User: The target is 50S ribosomal protein L7ae from Tumebacillus: MNDGRIYNLLGLAMRAGALTAGNDACMSSVRSGKAALAVIASDTGGNAKKKYADKCKHYGVPLVELGTKDSLGHAVGKAQNAILVLTDRGFAHRILQLTGENIGGEAH

The starting binder is a nanobody: EVQLQASGGGLVQAGGSLRLSCAASGSIDSIFYMAWYRQSPGKERELVAKSVFRFVDYADSVKGRFTISNDAAKNTVDLQMNSLKPEDTAVYYCNAIESDGLYLSSKSRDVWGQGTQVTVSS

This is the structural model for those sequences.
């Protein structure tokens, strides 16, 4: 189930200049320390997921899996998009909080 | 599999302090999401403090009195409780989300530890 609040925040972050999209730009943000949070579509290929998981772990960047390439693309004004990076800590904080609320299938 | 153990509870007079510790065992690389909950008899379990990555949030009833902190060397998350009130009497539980390093997917699941009793006498 998509969480409309998260997608609204992604759109706001894009308009505020606090979101990076695209493989090369996102990887650069992770390596340079600008990335506060990486978001990867659930239907992204396993090799790409492993690549981002390894890089995010190495550089200390949290990575959350949510949505699809279509839904992430739509949220940021594109047809599709597999990977996004939030460069603003405020947006990253809000998205991480909401992601934790959605994952806790056994929390309650 | 990750297991959690909360410790540090006890009996304390109102106005006193206690420090709770939640230790994770098993195969985790880092503490990504940790929370403290409490439950008094006959009441629902309520959130006390939550740490997601490095962001921390508190219930209004404990703000300014409780502080959550991480000890990465010990792989623990602690809850420092100051200015304790009889209303803080409860069993305190720690909760974590099992993750693959800093990677939090829809397949991640939460884990609960056994509680530790905190009793605040007036």
């Amino acid at each position: 189930m998509n969480d409309g609040r998260i997608y609204n925040l992604l759109g706001l972050a894009m308009r505020a200049g606090a979101l990076t999209a695209g493989n090369d730009a996102c990887m650069s943000s992770v390596r340079s320390g600008k990335a506060a949070l990486a978001v990867i579509a659930s239907d992204t290929g396993g090799n790409a997921k492993k690549k981002y998981a390894d890089k995010c772990k190495h550089y200390g960047v949290p990575l959350v899996e949510l949505g699809t390439k279509d839904s992430l693309g739509h949220a940021v004004g594109k047809a599709q998009n597999a990977i996004l990076v939030l460069t603003d800590r405020g947006f990253a904080h809000r998205i991480l909080q909401l992601t934790g609320e959605n994952i806790g299938g056994e929390a309650h | 599999e990750v297991q959690l153990q909360a410790s540090g509870g006890g009996l304390v007079q109102a106005g006193g302090s206690l420090r709770l510790s939640c230790a994770a065992s098993g195969s985790i690389d880092s503490i990504f999401y940790m929370a403290w909950y409490r439950q008094s008899p006959g009441k629902e379990r309520e959130l006390v403090a939550k740490s997601v990555f490095r962001f921390v949030d508190y219930a209004d009833s404990v703000k300014g009195r409780f502080t959550i902190s991480n000890d990465a060397a010990k792989n623990t998350v602690d809850l420092q409780m100051n200015s304790l009130k009889p209303e803080d009497t409860a069993v305190y539980y720690c909760n974590a989300i099992e993750s693959d390093g800093l990677y939090l997917s829809s397949k991640s699941r939460d884990v609960w530890g056994q509680g530790t009793q905190v009793t605040v006498s007036s």

All structures and binding effects here are computed predictions, not measurements.

The first step changes binder S to K at position 105 and R to G at position 109. This would impair recognition of the target. True?

Expert: True, predicted recognition falls sharply. Binder S105 originally rests against target E65, while binder R109 has no steady partner. The variant has no reliable pose, so neither substitution can be singled out.

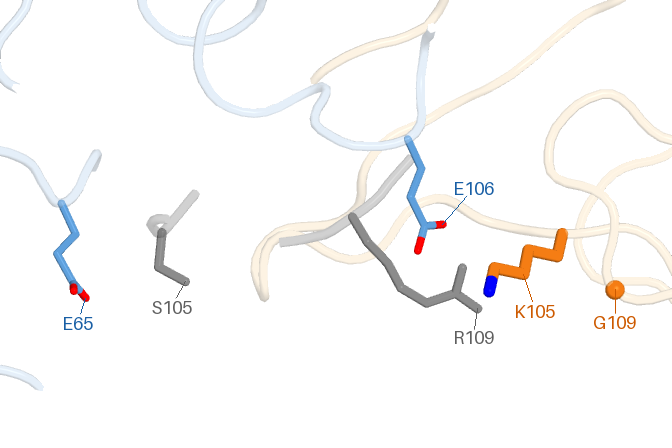
S to K at position 105 and R to G at position 109 on the earlier pose, with old side chains gray, new ones orange, and target E65 and E106 blue. Throughout, dashed lines are the polar contacts of just the one model drawn; the discussion ignores those that don't recur across predictions.

User: Characterise the effect of F to L at position 55 with Y to F at position 103.

Expert: Very unfavourable: predicted binding suffers, with no dependable pose. Binder F55 originally lies against target R89, H93 and L96. Binder Y103 touches target A53 and L63 and hydrogen-bonds to E65, which phenylalanine's side chain cannot do. Either change may matter.

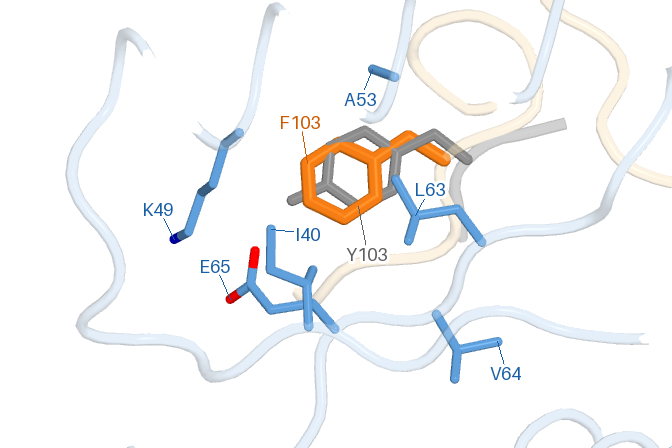
Y to F at position 103, near target A53, L63 and E65.

User: Is F to Y at position 53 with S to W at position 108 a gain or a loss?

Expert: A large predicted loss. Binder F53 starts against target P62, and binder S108 grazes target I103. Tryptophan may be too bulky, but the new placement is uncertain.

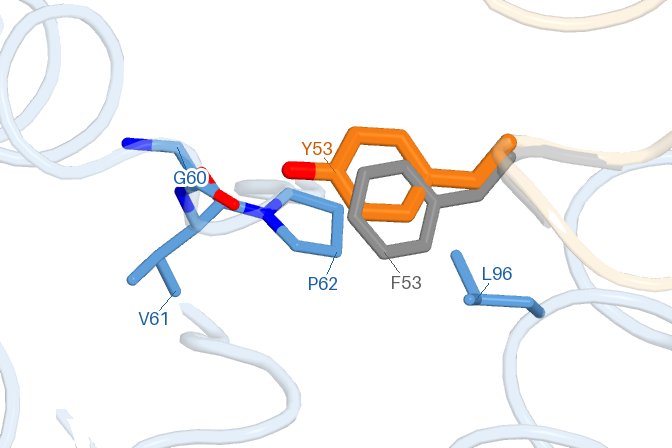
F to Y at position 53 on the earlier pose, near target P62.

User: D to Q at position 57 with R to N at position 109 would impair recognition. True?

Expert: True, modelled recognition is far poorer, with no settled pose. Binder D57 hydrogen-bonds to target H93 and Q97, an arrangement that longer, neutral glutamine may not reproduce.

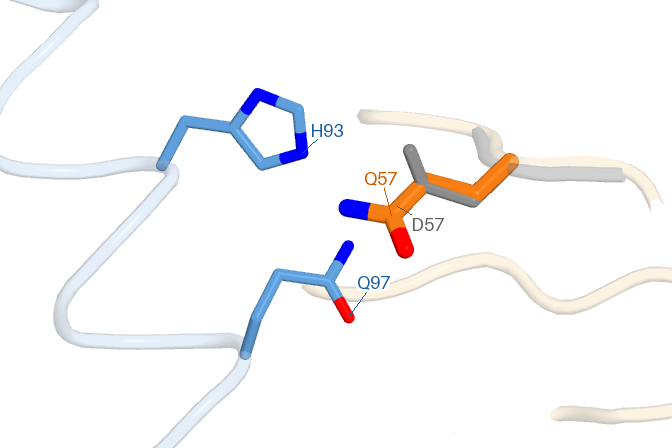
D to Q at position 57 on the earlier pose, near target H93 and Q97.

User: Characterise F to M at position 53 with Y to N at position 103.

Expert: Strongly unfavourable in the prediction. The pair removes aromatic rings from target P62 and from A53, L63 and E65. Lost packing plausibly explains why no convincing pose emerges.

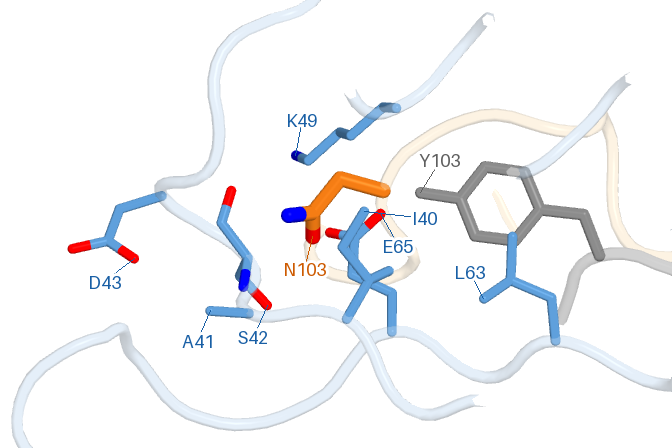
Y to N at position 103 on the earlier pose, near target L63 and E65.

User: Is F to L at position 32 with R to F at position 109 a gain or a loss?

Expert: A large computed loss, with no trustworthy pose. Binder F32 spans target P62 and L96, which leucine may cover less well. Every variant replacing binder R109 also fares badly, though always alongside another substitution.

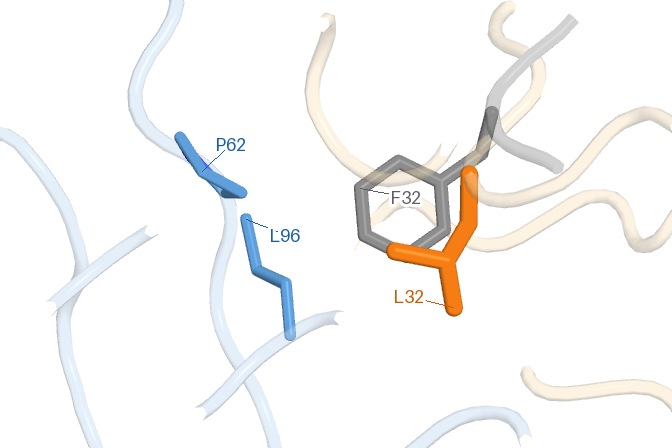
F to L at position 32 on the earlier pose, near target P62 and L96.

User: S to N at position 106 with S to G at position 108 would impair recognition. True?

Expert: True, predicted recognition drops steeply and the pose becomes uncertain. These serines only brush target E65 and I103, so contacts do not explain it.

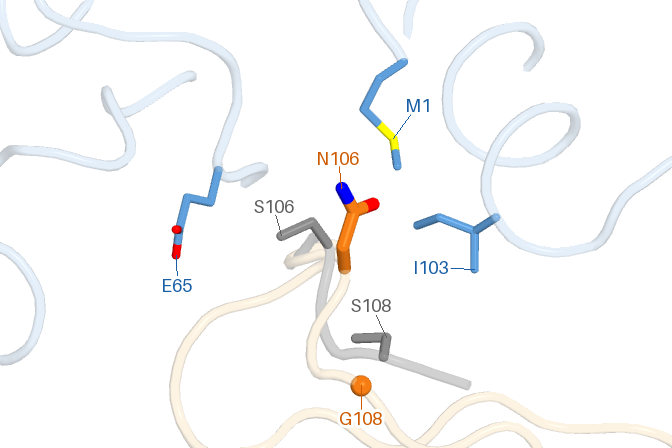
S to N at position 106 and S to G at position 108, near target E65 and I103.

User: Characterise S to N at position 105 with D to N at position 110.

Expert: Favourable: predicted binding improves, and this replaces the start as the running best. Binder N105 touches target E65, as serine does. Binder D110 hydrogen-bonds to the backbone of target E106 but brings two negative charges together; neutral N110 instead rests on target G104. Easing that repulsion may help, although binder Y103 loses its packing against target E65.

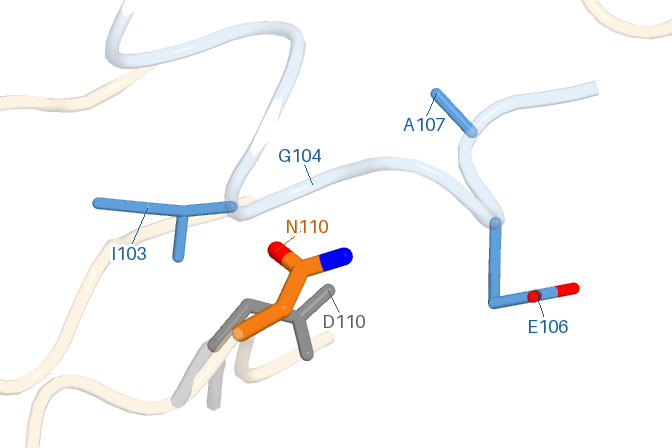
D to N at position 110, near target G104 and E106.

User: Is L to A at position 102 with N to Y at position 105 a gain or a loss?

Expert: A large predicted loss, with no reliable placement. Binder L102 covers target G60, V61 and P62 and pairs its backbone with L63, while binder N105 meets target E65. Either shrinking the first or enlarging the second could be responsible.

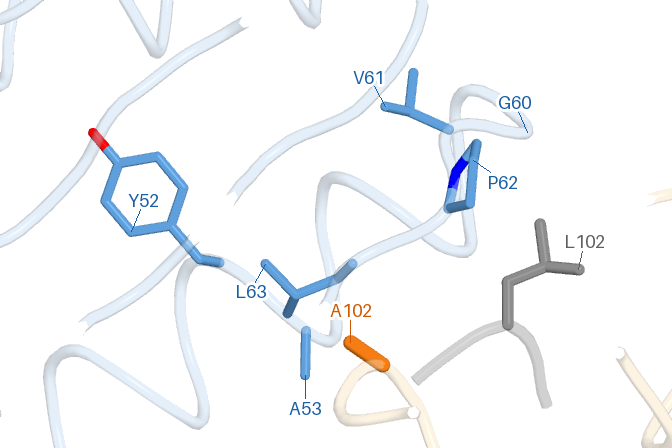
L to A at position 102 on the earlier pose, near target G60 to L63.

User: L to G at position 102 would impair recognition. True?

Expert: Not true; predicted recognition improves greatly, making this the running best. Glycine gives up leucine's contacts and only grazes target A53 and L63. Some packing elsewhere also goes, but binder F53 gains target G60 and V61, and binder R54 settles against target R89. Glycine may free space and let the loop bend in ways alanine resists.

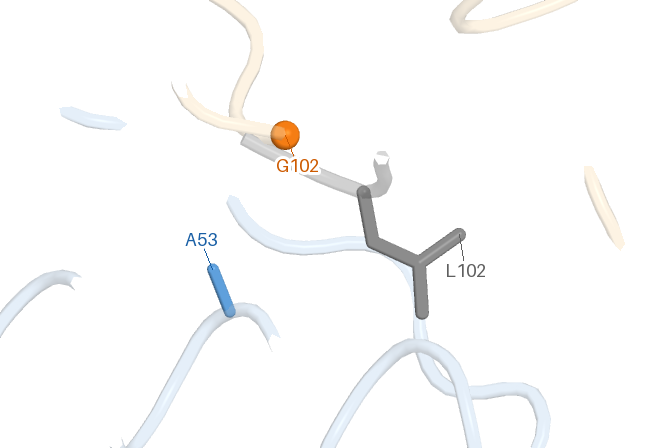
L to G at position 102, near target A53, with the old binder on the new pose.

User: Characterise Y to N at position 33 with R to E at position 54.

Expert: Favourable: modelled binding improves, and both substitutions join the running best. Binder R54 hydrogen-bonds to the backbone of target G60 but sits beside positively charged target R89. Glutamate turns that repulsion into a salt bridge. This is the likelier cause, though not isolated, since binder position 33 has no steady contact before or after.

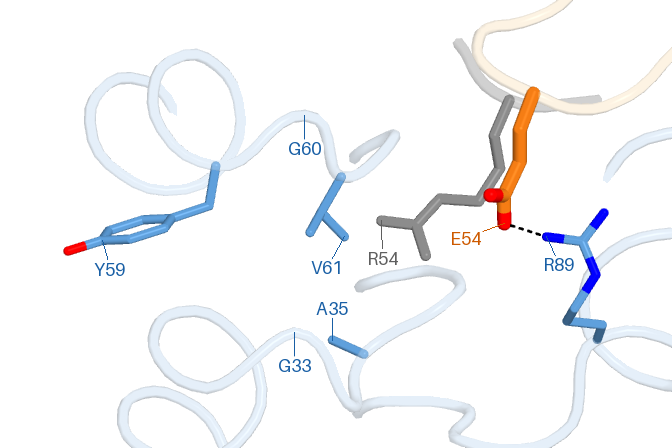
R to E at position 54, near target G60 and R89.

User: Is F to W at position 53 with N to Y at position 105 a gain or a loss?

Expert: A large predicted loss, and the pose shifts. Binder residue 53 leaves target G60 to P62 for A36 and the helix around H93, while binder residue 105 leaves target E65 for T99, G100 and I103. The larger rings may not fit their original sites.

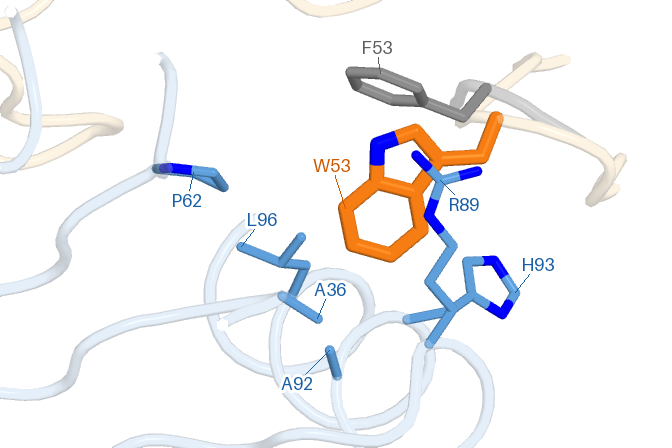
F to W at position 53, near target A36 and H93, with the old binder on the new pose.

User: G to N at position 101 with L to Y at position 104 would impair recognition. True?

Expert: True, predicted recognition declines. Binder Y104 keeps leucine's backbone bonds to target L63 and E65 and its packing against V64, T99 and I103, adding G100. Binder N101 loses glycine's faint touch on target K57. Reduced loop flexibility may be the cost.

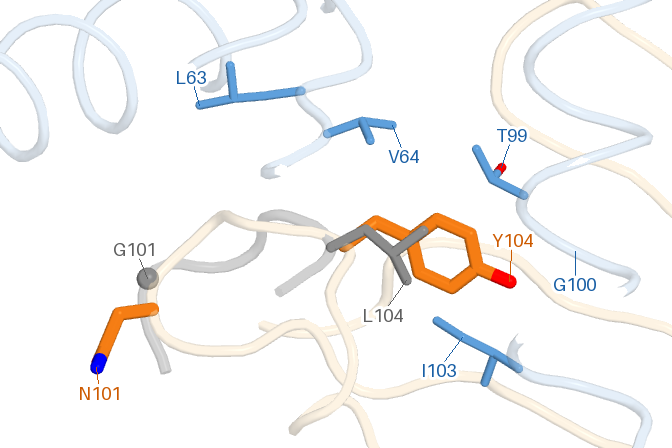
L to Y at position 104 and G to N at position 101, with target V64, T99 and I103.

User: Characterise F to Y at both positions 53 and 55.

Expert: Neutral: predicted binding is about the same, so the running best stands. Both rings keep their packing, and binder Y55 adds a hydrogen bond to the backbone of target A36 without evident benefit. The rings seem to matter more than the hydroxyls.

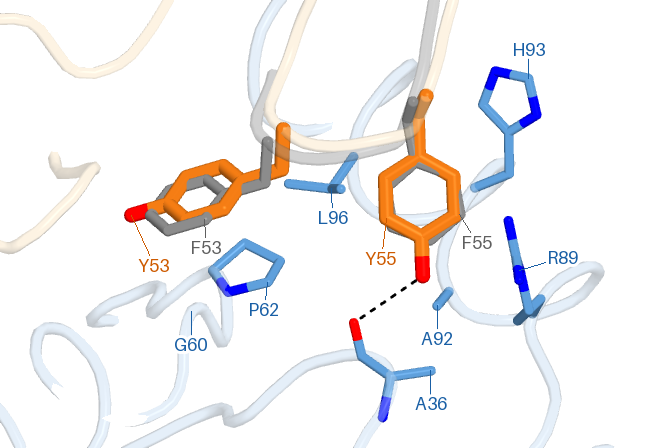
F to Y at positions 53 and 55, near target A36, P62 and H93.

User: Is F to G at position 53 a gain or a loss?

Expert: A large computed loss. The ring covers target G60, V61 and P62, whereas glycine scarcely reaches P62. This step isolates the position, suggesting that its packing is central.

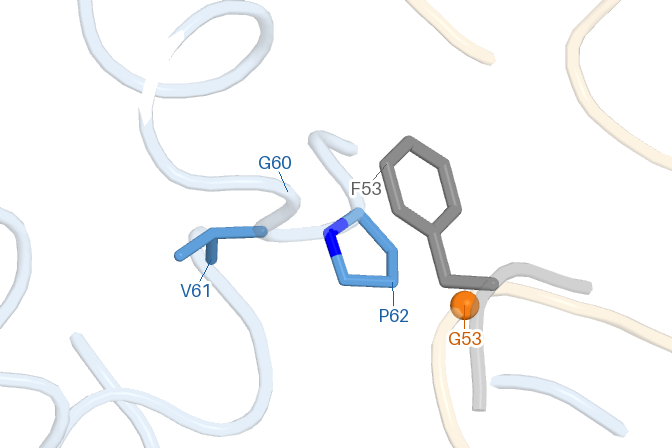
F to G at position 53, near target G60, V61 and P62.

User: F to S at position 55 with L to M at position 104 would impair recognition. True?

Expert: True, predicted recognition is much worse, and the binder shifts. Its M104 preserves leucine's contacts, but its S55 keeps only target H93, losing R89 and L96. The missing ring is the likelier cause.

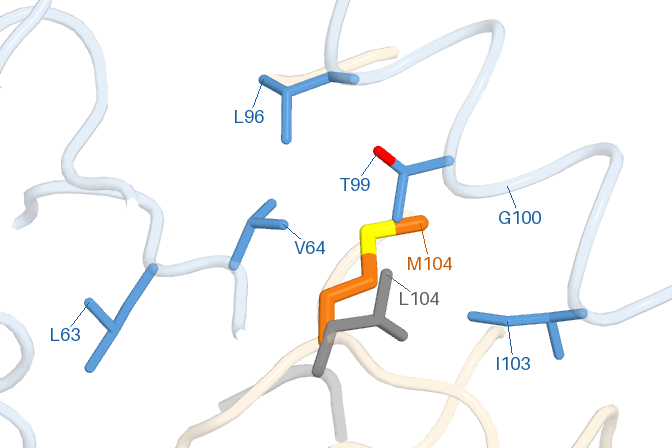
L to M at position 104, near target V64, T99 and I103.

User: Characterise G to A at position 101.

Expert: Unfavourable: expected binding suffers. Alanine still grazes target A53 but no longer K57. The backbone bond from binder D29 to target K57 also goes, yet the double-tyrosine step loses it harmlessly, so the loop may simply need glycine's flexibility.

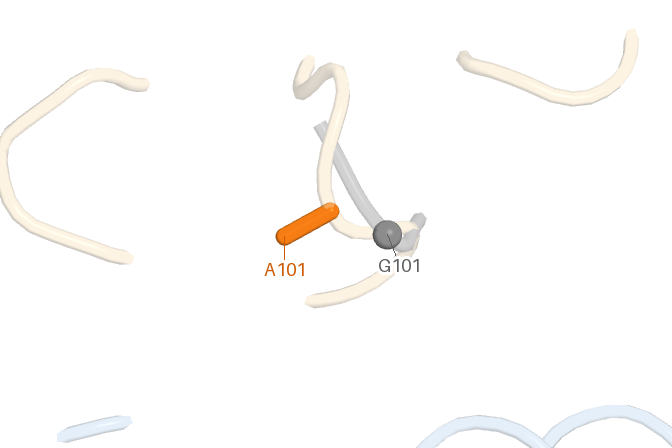
G to A at position 101, with no target residue close enough to draw.

User: Is F to T at position 55 with N to H at position 105 a gain or a loss?

Expert: A large predicted loss, with no dependable pose. Threonine probably cannot span target R89, H93 and L96 as phenylalanine does, though histidine beside target E65 may contribute.

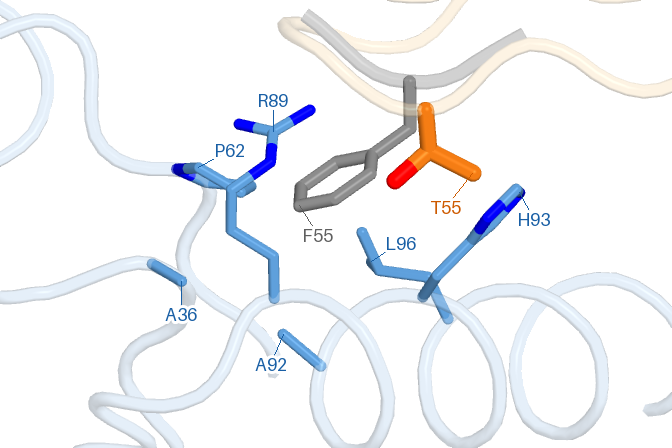
F to T at position 55 on the earlier pose, near target R89, H93 and L96.

User: Which design is best overall, and what does this target want?

Expert: The best carries N33, E54, G102, N105 and N110, and is predicted to bind far better than the start: EVQLQASGGGLVQAGGSLRLSCAASGSIDSIFNMAWYRQSPGKERELVAKSVFEFVDYADSVKGRFTISNDAAKNTVDLQMNSLKPEDTAVYYCNAIESDGGYLNSKSRNVWGQGTQVTVSS

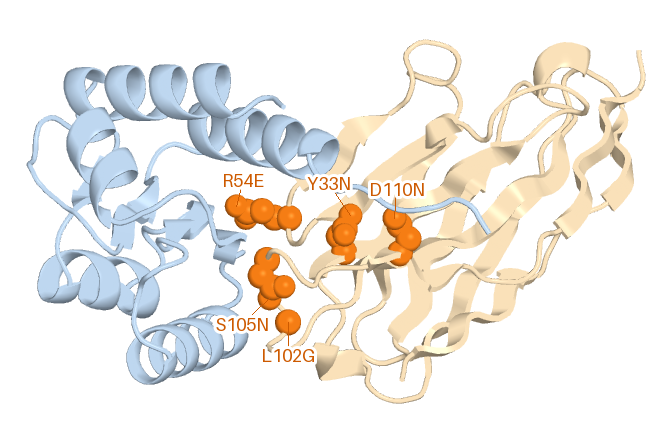
The final complex, target pale blue and binder pale orange, with changed side chains as orange spheres.

The predictions favour aromatic rings at binder positions 53 and 55, covering target G60 to P62 and the helix face of R89, H93 and L96. Beside them, acidic binder E54 pairs with target R89, and binder D57 hydrogen-bonds to target H93 and Q97. Binder Y103, L104 and N105 follow the target's L63 to E65 strand, with the leucine supplying backbone bonds and hydrophobic packing.

They also favour glycine at binder positions 101 and 102 and, less certainly, a neutral residue at 110. They argue against like charges near target R89 or E106, small side chains at binder 53 or 55, and, from paired substitutions only, tryptophan at 53 or bulky residues at 105.